# Mutations in a minibinder against ribosomal protein S18-alanine N-acetyltransferase

The target was ribosomal protein S18-alanine N-acetyltransferase from Euryarchaeota.

Target sequence: MIDGDIVIRRAKKADVCEIAVIENQVFKDPWGESGFVDALFYYPGTFFVAEKNGHIVGFVTAGIEDTGSCVYGHIMNLAVIPECRNSGIGAKLLQRIEYECLVMGVDGVSLEVRVSNIDAQNFYLNRNYSQVFVIGNYYKDGEDAILMMKWFEQDD

Starting binder sequence: MKLTEEQAEKVKEKLGEWLKEKHGITEPIQGVKADFSEVNGEIEFFLEVAPDSPISLPELVRIFKEFMKEAKKLAREL

Folding the sequences together gives this model.
């Protein structure tokens, strides 16, 4: 039995099909393949996959938002296949995005979670994210979102 | 923040006034209001955003940074 190591690496175009399959398993309103192709084109530096035994088991996509007064990373998708849930892969993907955002000198990282997804909310709360907004009817099925953020090195 | 619910309600009211005066934001027109919840024994302030709010998420993030500074200032002034 080989002790399987998780490799976090930049996503490539060849990964898109596998990524789209995972996206469809995890999210109610999944992106199509074209969304991931666009993410590779616009945000290749903040699109990572987790690979185990030659297979993609998770991924994260993020973009960069510039408000004029602050700049932050926006995680658009973070997913791990159900069989690998609770193995630390989600945390590794999140840490990689946070590292890349920190190296870019941006002010923090944001994401949205469904108000019904308590497990995801706790996952981010345990990693120093805080609730910033409650956004009504954010998802296509009418569910509200919680926008959560982690700010880097903010002293008031 | 370590606040009582009564203190949090007072700060929330003042944050609503601040949103109107500083940014021209009111719930009836812009669909944004201040609120709070208790997380791990502490009060956290946040913004509630209506589905049809005309204000973009990046703009709300910009406003939120000032909002949090104001919330801390108001809490200290209690």
């Amino acid at each position: 039995m080989i002790d399987g190591d998780i490799v976090i690496r930049r996503a490539k175009k060849a990964d898109v099909c596998e990524i789209a399959v995972i996206e469809n398993q995890v999210f109610k309103d999944p992106w199509g393949e074209s969304g991931f192709v666009d993410a590779l084109f616009y945000y290749p530096g903040t699109f990572f996959v987790a690979e185990k035994n030659g297979h993609i088991v998770g991924f994260v996509t993020a973009g960069i938002e510039d408000t004029g007064s602050c700049v932050y990373g926006h995680i658009m998708n973070l997913a791990v296949i159900p069989e690998c849930r609770n193995s630390g892969i989600g945390a590794k993907l999140l840490q990689r995005i946070e590292y890349e955002c920190l190296v870019m000198g941006v002010d923090g990282v944001s994401l949205e979670v469904r108000v019904s997804n308590i497990d995801a909310q706790n996952f981010y709360l345990n990693r120093n994210y805080s609730q910033v907004f409650v956004i009504g009817n954010y998802y296509k099925d009418g569910e509200d979102a919680i926008l959560m953020m982690k700010w880097f090195e903010q002293d008031d | 923040m370590k606040l009582t619910e009564e203190q949090a309600e007072k700060v929330k009211e003042k944050l609503g006034e601040w949103l109107k005066e500083k940014h021209g934001i009111t719930e009836p027109i812009q669909g944004v209001k201040a609120d709070f919840s208790e997380v791990n024994g502490e009060i956290e302030f946040f913004l509630e955003v209506a589905p049809d709010s005309p204000i973009s998420l990046p703009e709300l993030v910009r406003i939120f940074k000032e909002f949090m500074k104001e919330a801390k200032k108001l809490a200290r002034e209690l």

Every structure and effect described here was computed by a predictive model rather than measured.

## Step 1: V61F

V61F lowered predicted binding. V61, in the binder's second helix, had nestled against target Y72, F133, M149 and W151. The variant could not be placed with confidence, perhaps because a phenyl ring needed more room than these large neighbours left.

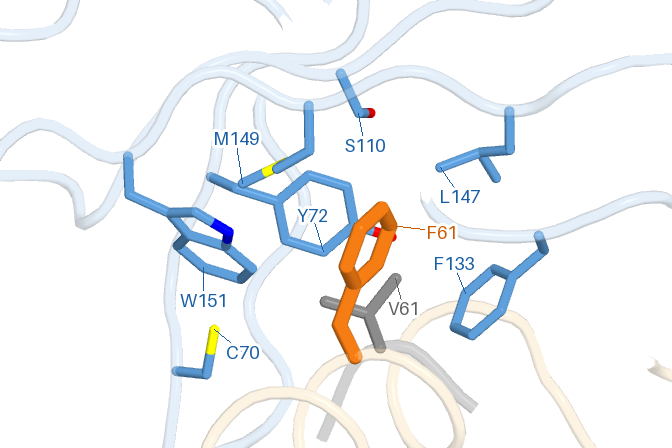
V61F near target Y72, F133, M149 and W151, with the old side chain gray, the new one orange and target residues blue. In every panel, a dashed line is a polar contact in that particular model; the text counts only contacts that most of the models share.

## Step 2: F64L

If F64L were made, the model suggested, binding would be compromised. F64, one turn further along the helix, had rested on target V132 and F133. No reliable arrangement emerged with leucine, which is also hydrophobic but may have lacked the ring's reach and flat face.

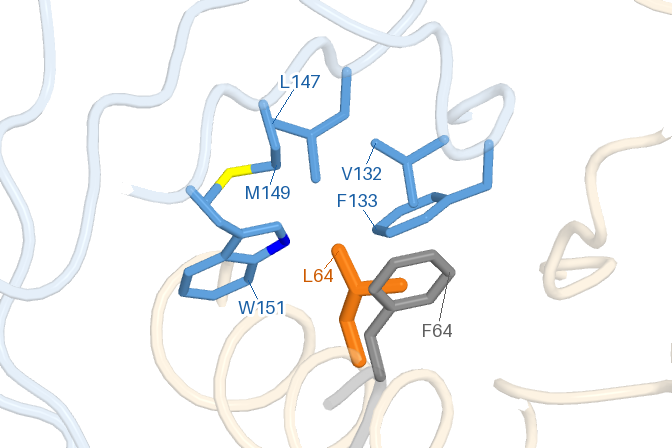
F64L near target V132 and F133.

## Step 3: F46H

The predicted consequence of F46H was weaker binding. F46, on the binder's second strand, had covered target Q131, V132 and V134. The variant's position was uncertain, but a smaller, more polar ring would plausibly suit the two valines less well.

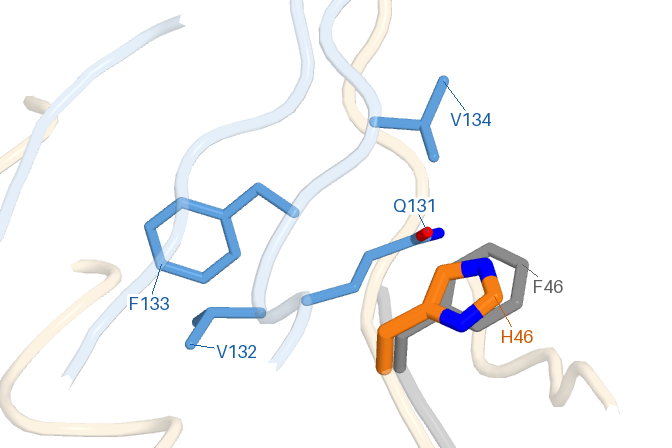
F46H near target Q131, V132 and V134.

## Step 4: L47E

Incorporating L47E reduced the expected affinity. Binder L47 had paired its backbone with target V132 and V134 through hydrogen bonds, while leaning on F133. Glutamate gave no dependable model of the complex, possibly because burying a charge beside that ring was costly.

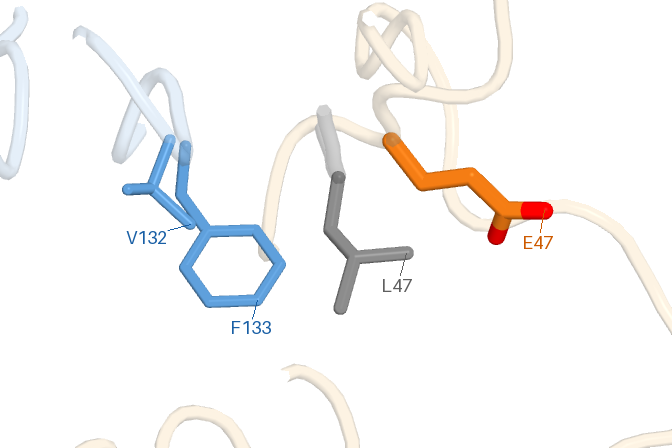
L47E near target V132 and F133.

## Step 5: E48L

In the E48L variant, the modelled interaction was weakened. E48, on the same binder strand, had only grazed target V134, and the leucine variant had no well-defined placement. So faint a contact did not explain the loss.

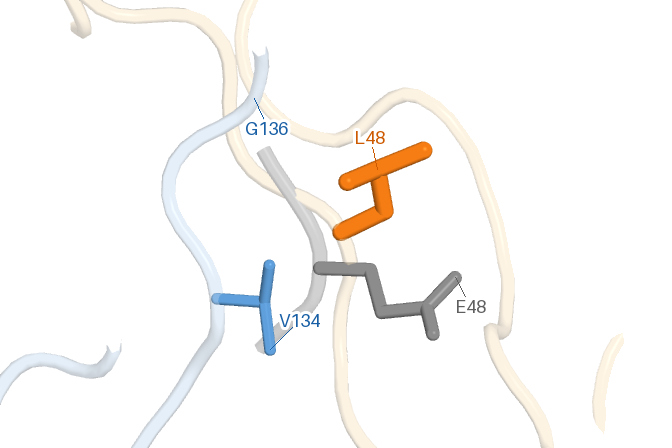
E48L near target V134 and G136.

## Step 6: P58F

With P58F in place, the target was predicted to be engaged less well than by the parent sequence. P58, in the binder's second helix, had lightly brushed target E65, T67 and Y72. The variant's position was unresolved; the ring may have crowded this edge, or the helix may have depended on proline's rigidity.

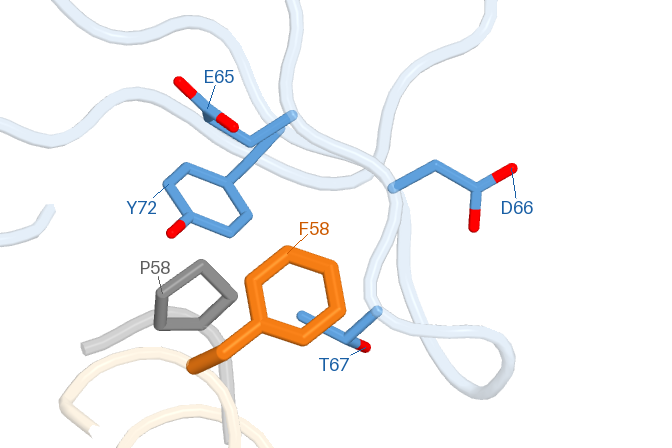
P58F near target E65, T67 and Y72.

## Step 7: L47M

Predicted binding went down with L47M. Methionine kept the hydrophobic character of the binder leucine beside target F133, yet no trustworthy complex resulted. Hydrophobicity alone was apparently insufficient, and shape or rigidity may also have mattered.

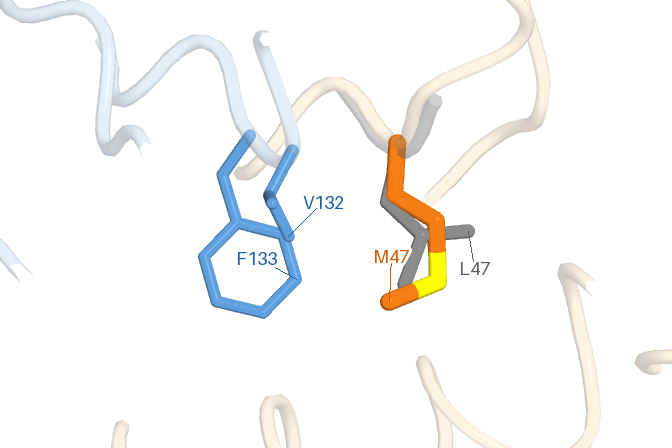
L47M near target V132 and F133.

## Step 8: Q30H and P51G

Making Q30H and P51G together would probably improve binding greatly, according to the model. Binder loop position 30 had no stable contact with the target before or after. In the loop following the second strand, P51 had rested against target G136 and N137, whereas G51 formed a backbone hydrogen bond with G136.

Glycine has the amide hydrogen that proline lacks and bends more freely, so it may have let the strand pairing extend. This step could not divide the credit between the mutations. Both were carried forward in the new parent sequence.

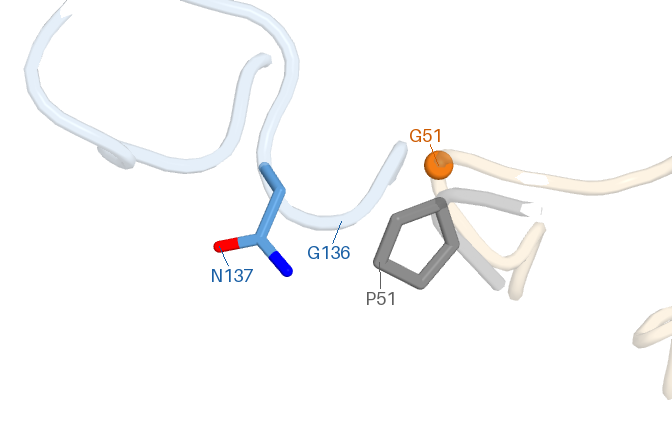
P51G near target G136 and N137.

## Step 9: L47T

The computed consequence of L47T was much weaker binding. The binder leucine's backbone pairing and contact with target F133 gave way to an uncertain placement. Threonine generally suits strands, but its short, partly polar side chain may have covered F133 poorly.

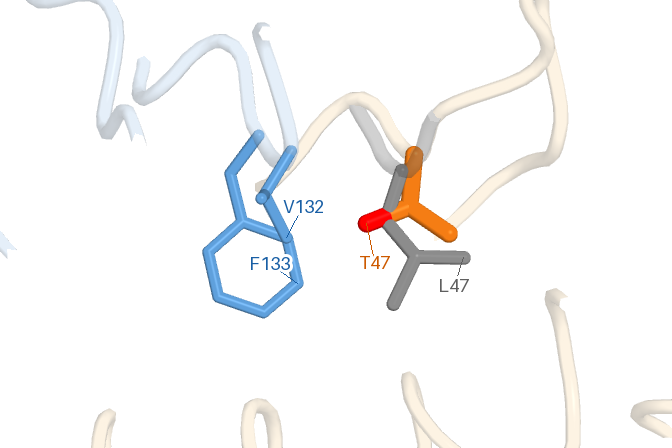
L47T near target V132 and F133.

## Step 10: F64Y

Incorporating F64Y sharply reduced predicted affinity. Binder F64 had lain against target V132 and F133, and the tyrosine variant could not be positioned reliably. The added hydroxyl may have been awkward to accommodate. With leucine also disfavoured, the site appeared to select for both shape and nonpolar character.

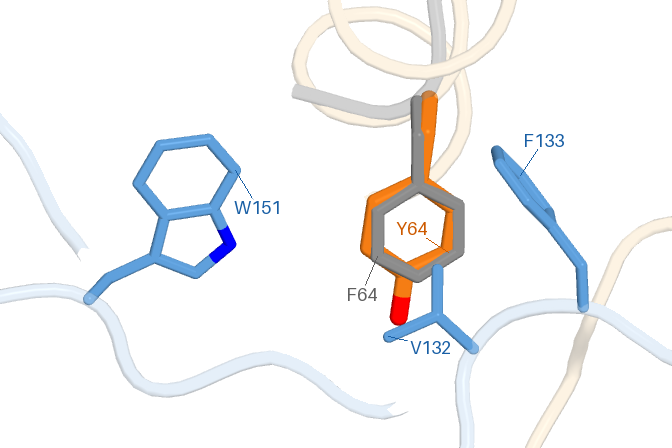
F64Y near target V132, F133 and W151.

## Step 11: A50R

In the A50R variant, the predicted interaction was greatly weakened. At this binder loop position, alanine and arginine alike made only glancing contact with target G136. The contacts left the result unexplained, although a long, charged side chain might have disturbed the loop.

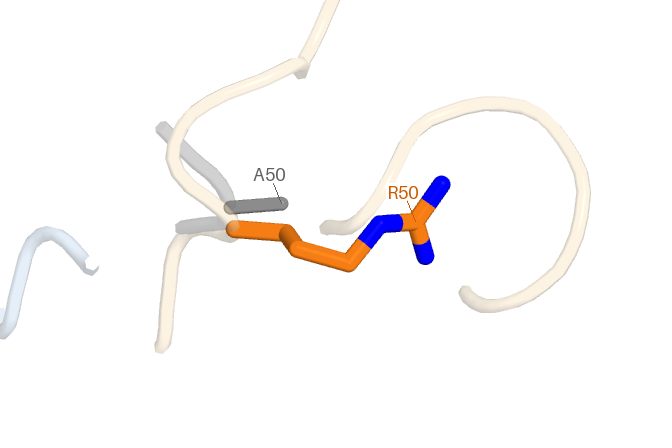
A50R, with no target residue close enough to be drawn.

## Step 12: G51P

With G51P in place, modelled binding fell below that of the parent sequence. The restored binder proline again lay against target G136 and N137, and the backbone hydrogen bond to G136 disappeared. Because H30 remained, this reversal showed that glycine contributed to the gain in step 8, without excluding a share for histidine.

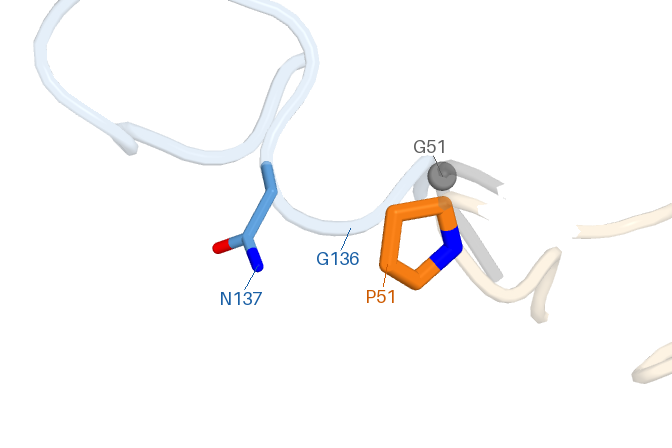
G51P near target G136 and N137.

## Step 13: E48P

Predicted binding dropped steeply with E48P. Binder E48 had scarcely touched target V134, but it sat between L47 and V49, whose backbones both bonded to the target. The variant had no credible placement. Proline could have distorted the strand, though the earlier loss with leucine hinted that glutamate itself also mattered.

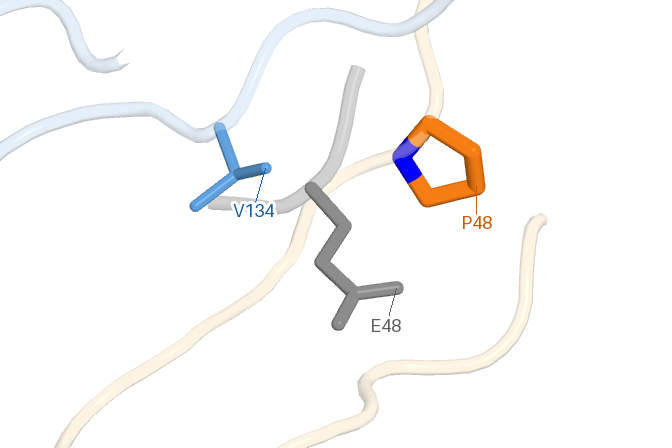
E48P near target V134, with the variant laid onto the parent sequence's pose.

## Step 14: L57F and V61I

If L57F and V61I were introduced together, binding would be expected to suffer. In the binder's second helix, L57 had touched target F133 and I135; F57 kept I135 and reached E112, Y138 and L147, but left F133. I61 retained valine's partners and added target L147. Meanwhile, binder V49 lost its contact with target I135.

The larger side chains thus touched more of the target, but may have displaced better-fitting contacts. Neither mutation could be blamed individually.

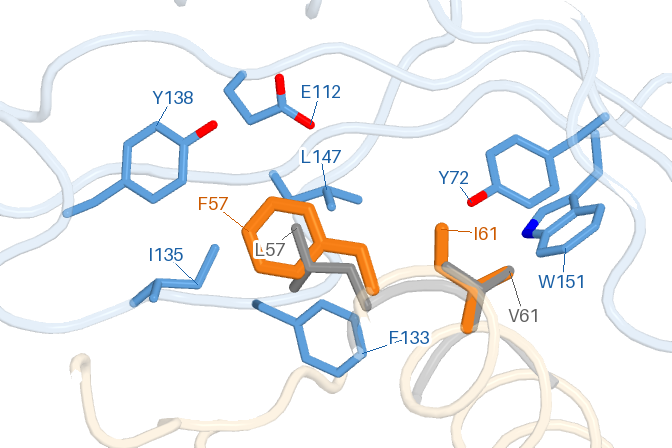
L57F and V61I near target Y72, E112, F133, I135, Y138, L147 and W151.

## Step 15: L47F and F64Y

The predicted consequence of L47F with F64Y was a large loss of binding. Binder F47 kept the contact with target F133 and the hydrogen bond to V134, but lost the bond to V132. Y64 touched target V132 but no longer F133. Binder E48 and V61 gained packing against target V134 and L147, respectively, while binder V49 again parted from target I135.

F64Y alone had already caused a large predicted loss, so the pair said little about phenylalanine at position 47.

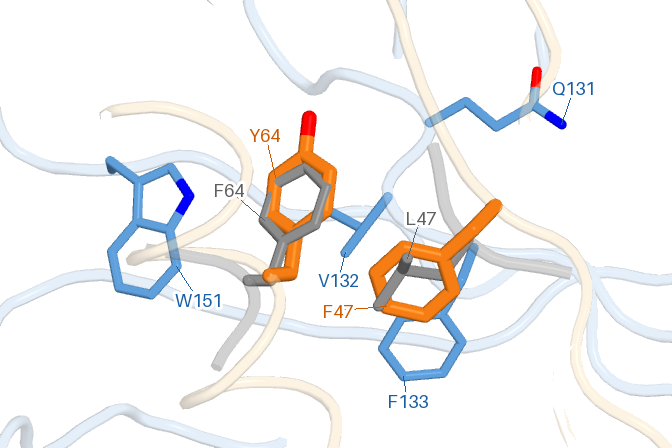
L47F and F64Y near target Q131, V132, F133 and W151.

## Step 16: L47W

Incorporating L47W greatly boosted predicted affinity. Like leucine, binder W47 lay against target F133 and kept both backbone hydrogen bonds, to V132 and V134. In the helix, binder K65 gained a salt bridge with target D107, and binder R62 exchanged target S69 for C70.

The broad, rigid indole may have filled the space beside F133 better than leucine, glutamate, methionine or threonine, and shifted the helix into a more favourable position. W47 joined the parent sequence.

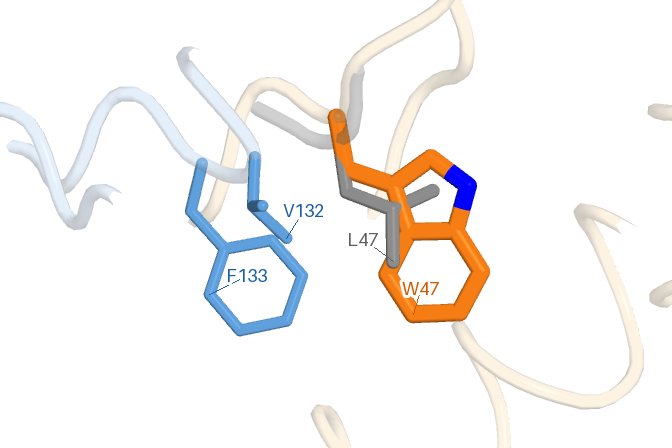
L47W near target V132 and F133.

## Step 17: F46D and F64Y

In the variant combining F46D and F64Y, the computed interaction was much weaker. Binder F46 had covered target Q131, V132 and V134, whereas D46 merely skimmed V132 and F133. Y64 kept phenylalanine's partners and added a hydrogen bond to the target V132 backbone. However, binder W47 lost its backbone bonds to target V132 and V134, and binder V49 lost its bond to V134.

The new bond apparently could not compensate for the disrupted strand pairing. Either mutation could have been responsible, since earlier substitutions at both positions had been unfavourable.

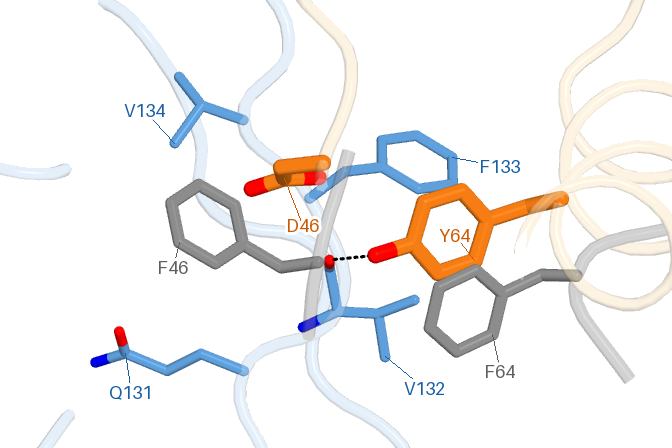
F46D and F64Y near target Q131, V132, F133 and V134.

## Step 18: V49M and R62V

With V49M and R62V in place, the target was predicted to be engaged far less well than by the parent sequence. Binder V49 had packed against target F133 and I135 and bonded to the backbones of V134 and G136. Binder R62 had reached from the helix to target T67 and C70. The variant yielded no convincing complex. Losing a compact, strand-favouring valine or shortening the arginine might each have hurt, but their effects were not separated.

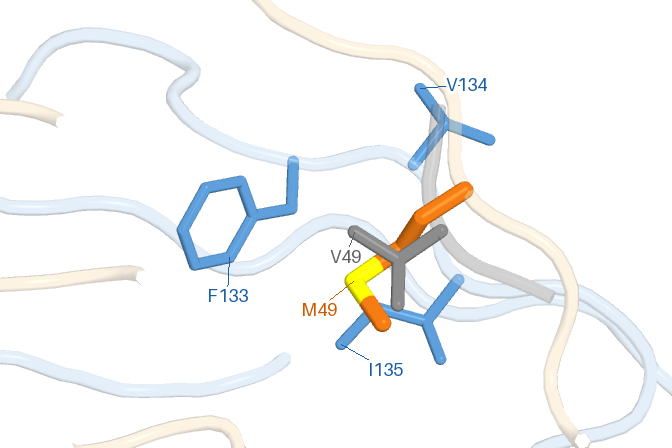
V49M near target F133, V134 and I135.

## Step 19: P28E

Predicted binding went up with P28E. Neither residue at this binder loop position made a lasting contact with the target, so the contacts offered no explanation. An indirect effect on loop conformation or surface charge was possible. E28 was retained.

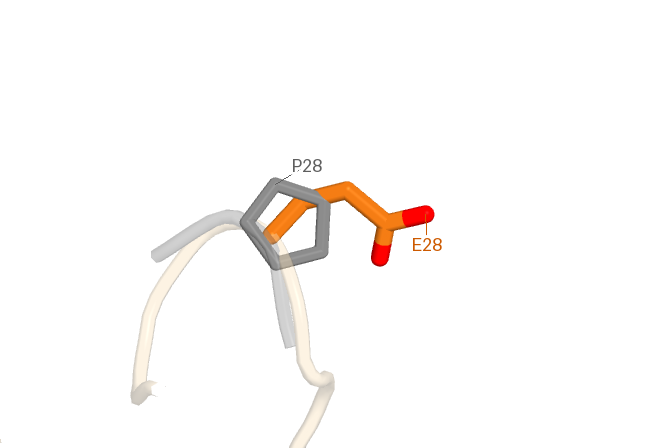
P28E, with no target residue close enough to be drawn.

## What the target wanted from a binder

The best design carried P28E, Q30H, L47W and P51G. Its interface was modelled with confidence, and its predicted binding was far better than that of the starting design.

Final binder sequence: MKLTEEQAEKVKEKLGEWLKEKHGITEEIHGVKADFSEVNGEIEFFWEVAGDSPISLPELVRIFKEFMKEAKKLAREL

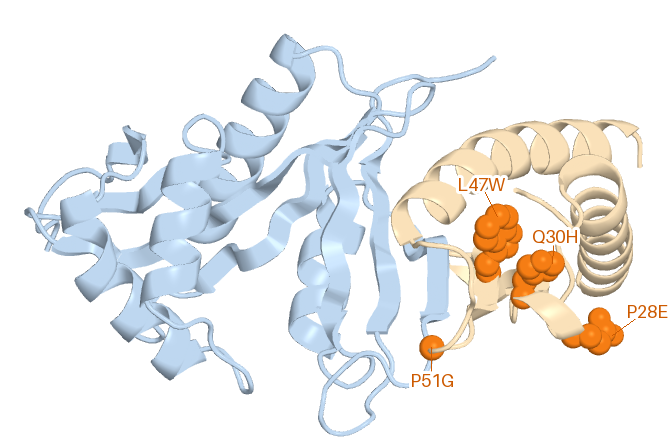
The whole final complex, with the target pale blue, the binder pale orange and side chains that differ from the start as orange spheres.

The predictions favoured a binder strand paired with target V132, V134 and G136 through the backbones of W47, V49 and G51. Tryptophan was the best residue tried at position 47, and glycine was preferred to proline at 51. Phenylalanine suited position 46, over target Q131, V132 and V134.

Target F133 was the hydrophobic centre, surrounded by binder W47, V49, L57, L60, V61 and F64. The favoured design kept moderately sized aliphatic side chains at 49, 57, 60 and 61, and phenylalanine at 64. Around this core, binder R62 lay against target T67 and C70, K65 paired its charge with target D107, and both K65 and M68 touched target W151. These outer contacts were not tested individually.

The predictions argued against polar or charged residues at binder positions 46 and 47, methionine at 47, leucine or tyrosine at 64, and added bulk at 58 or 61. They also favoured leaving E48 and A50 alone despite their faint contacts. Extra contacts were best avoided when they came at the expense of the strand pairing or the close fit around target F133 and I135.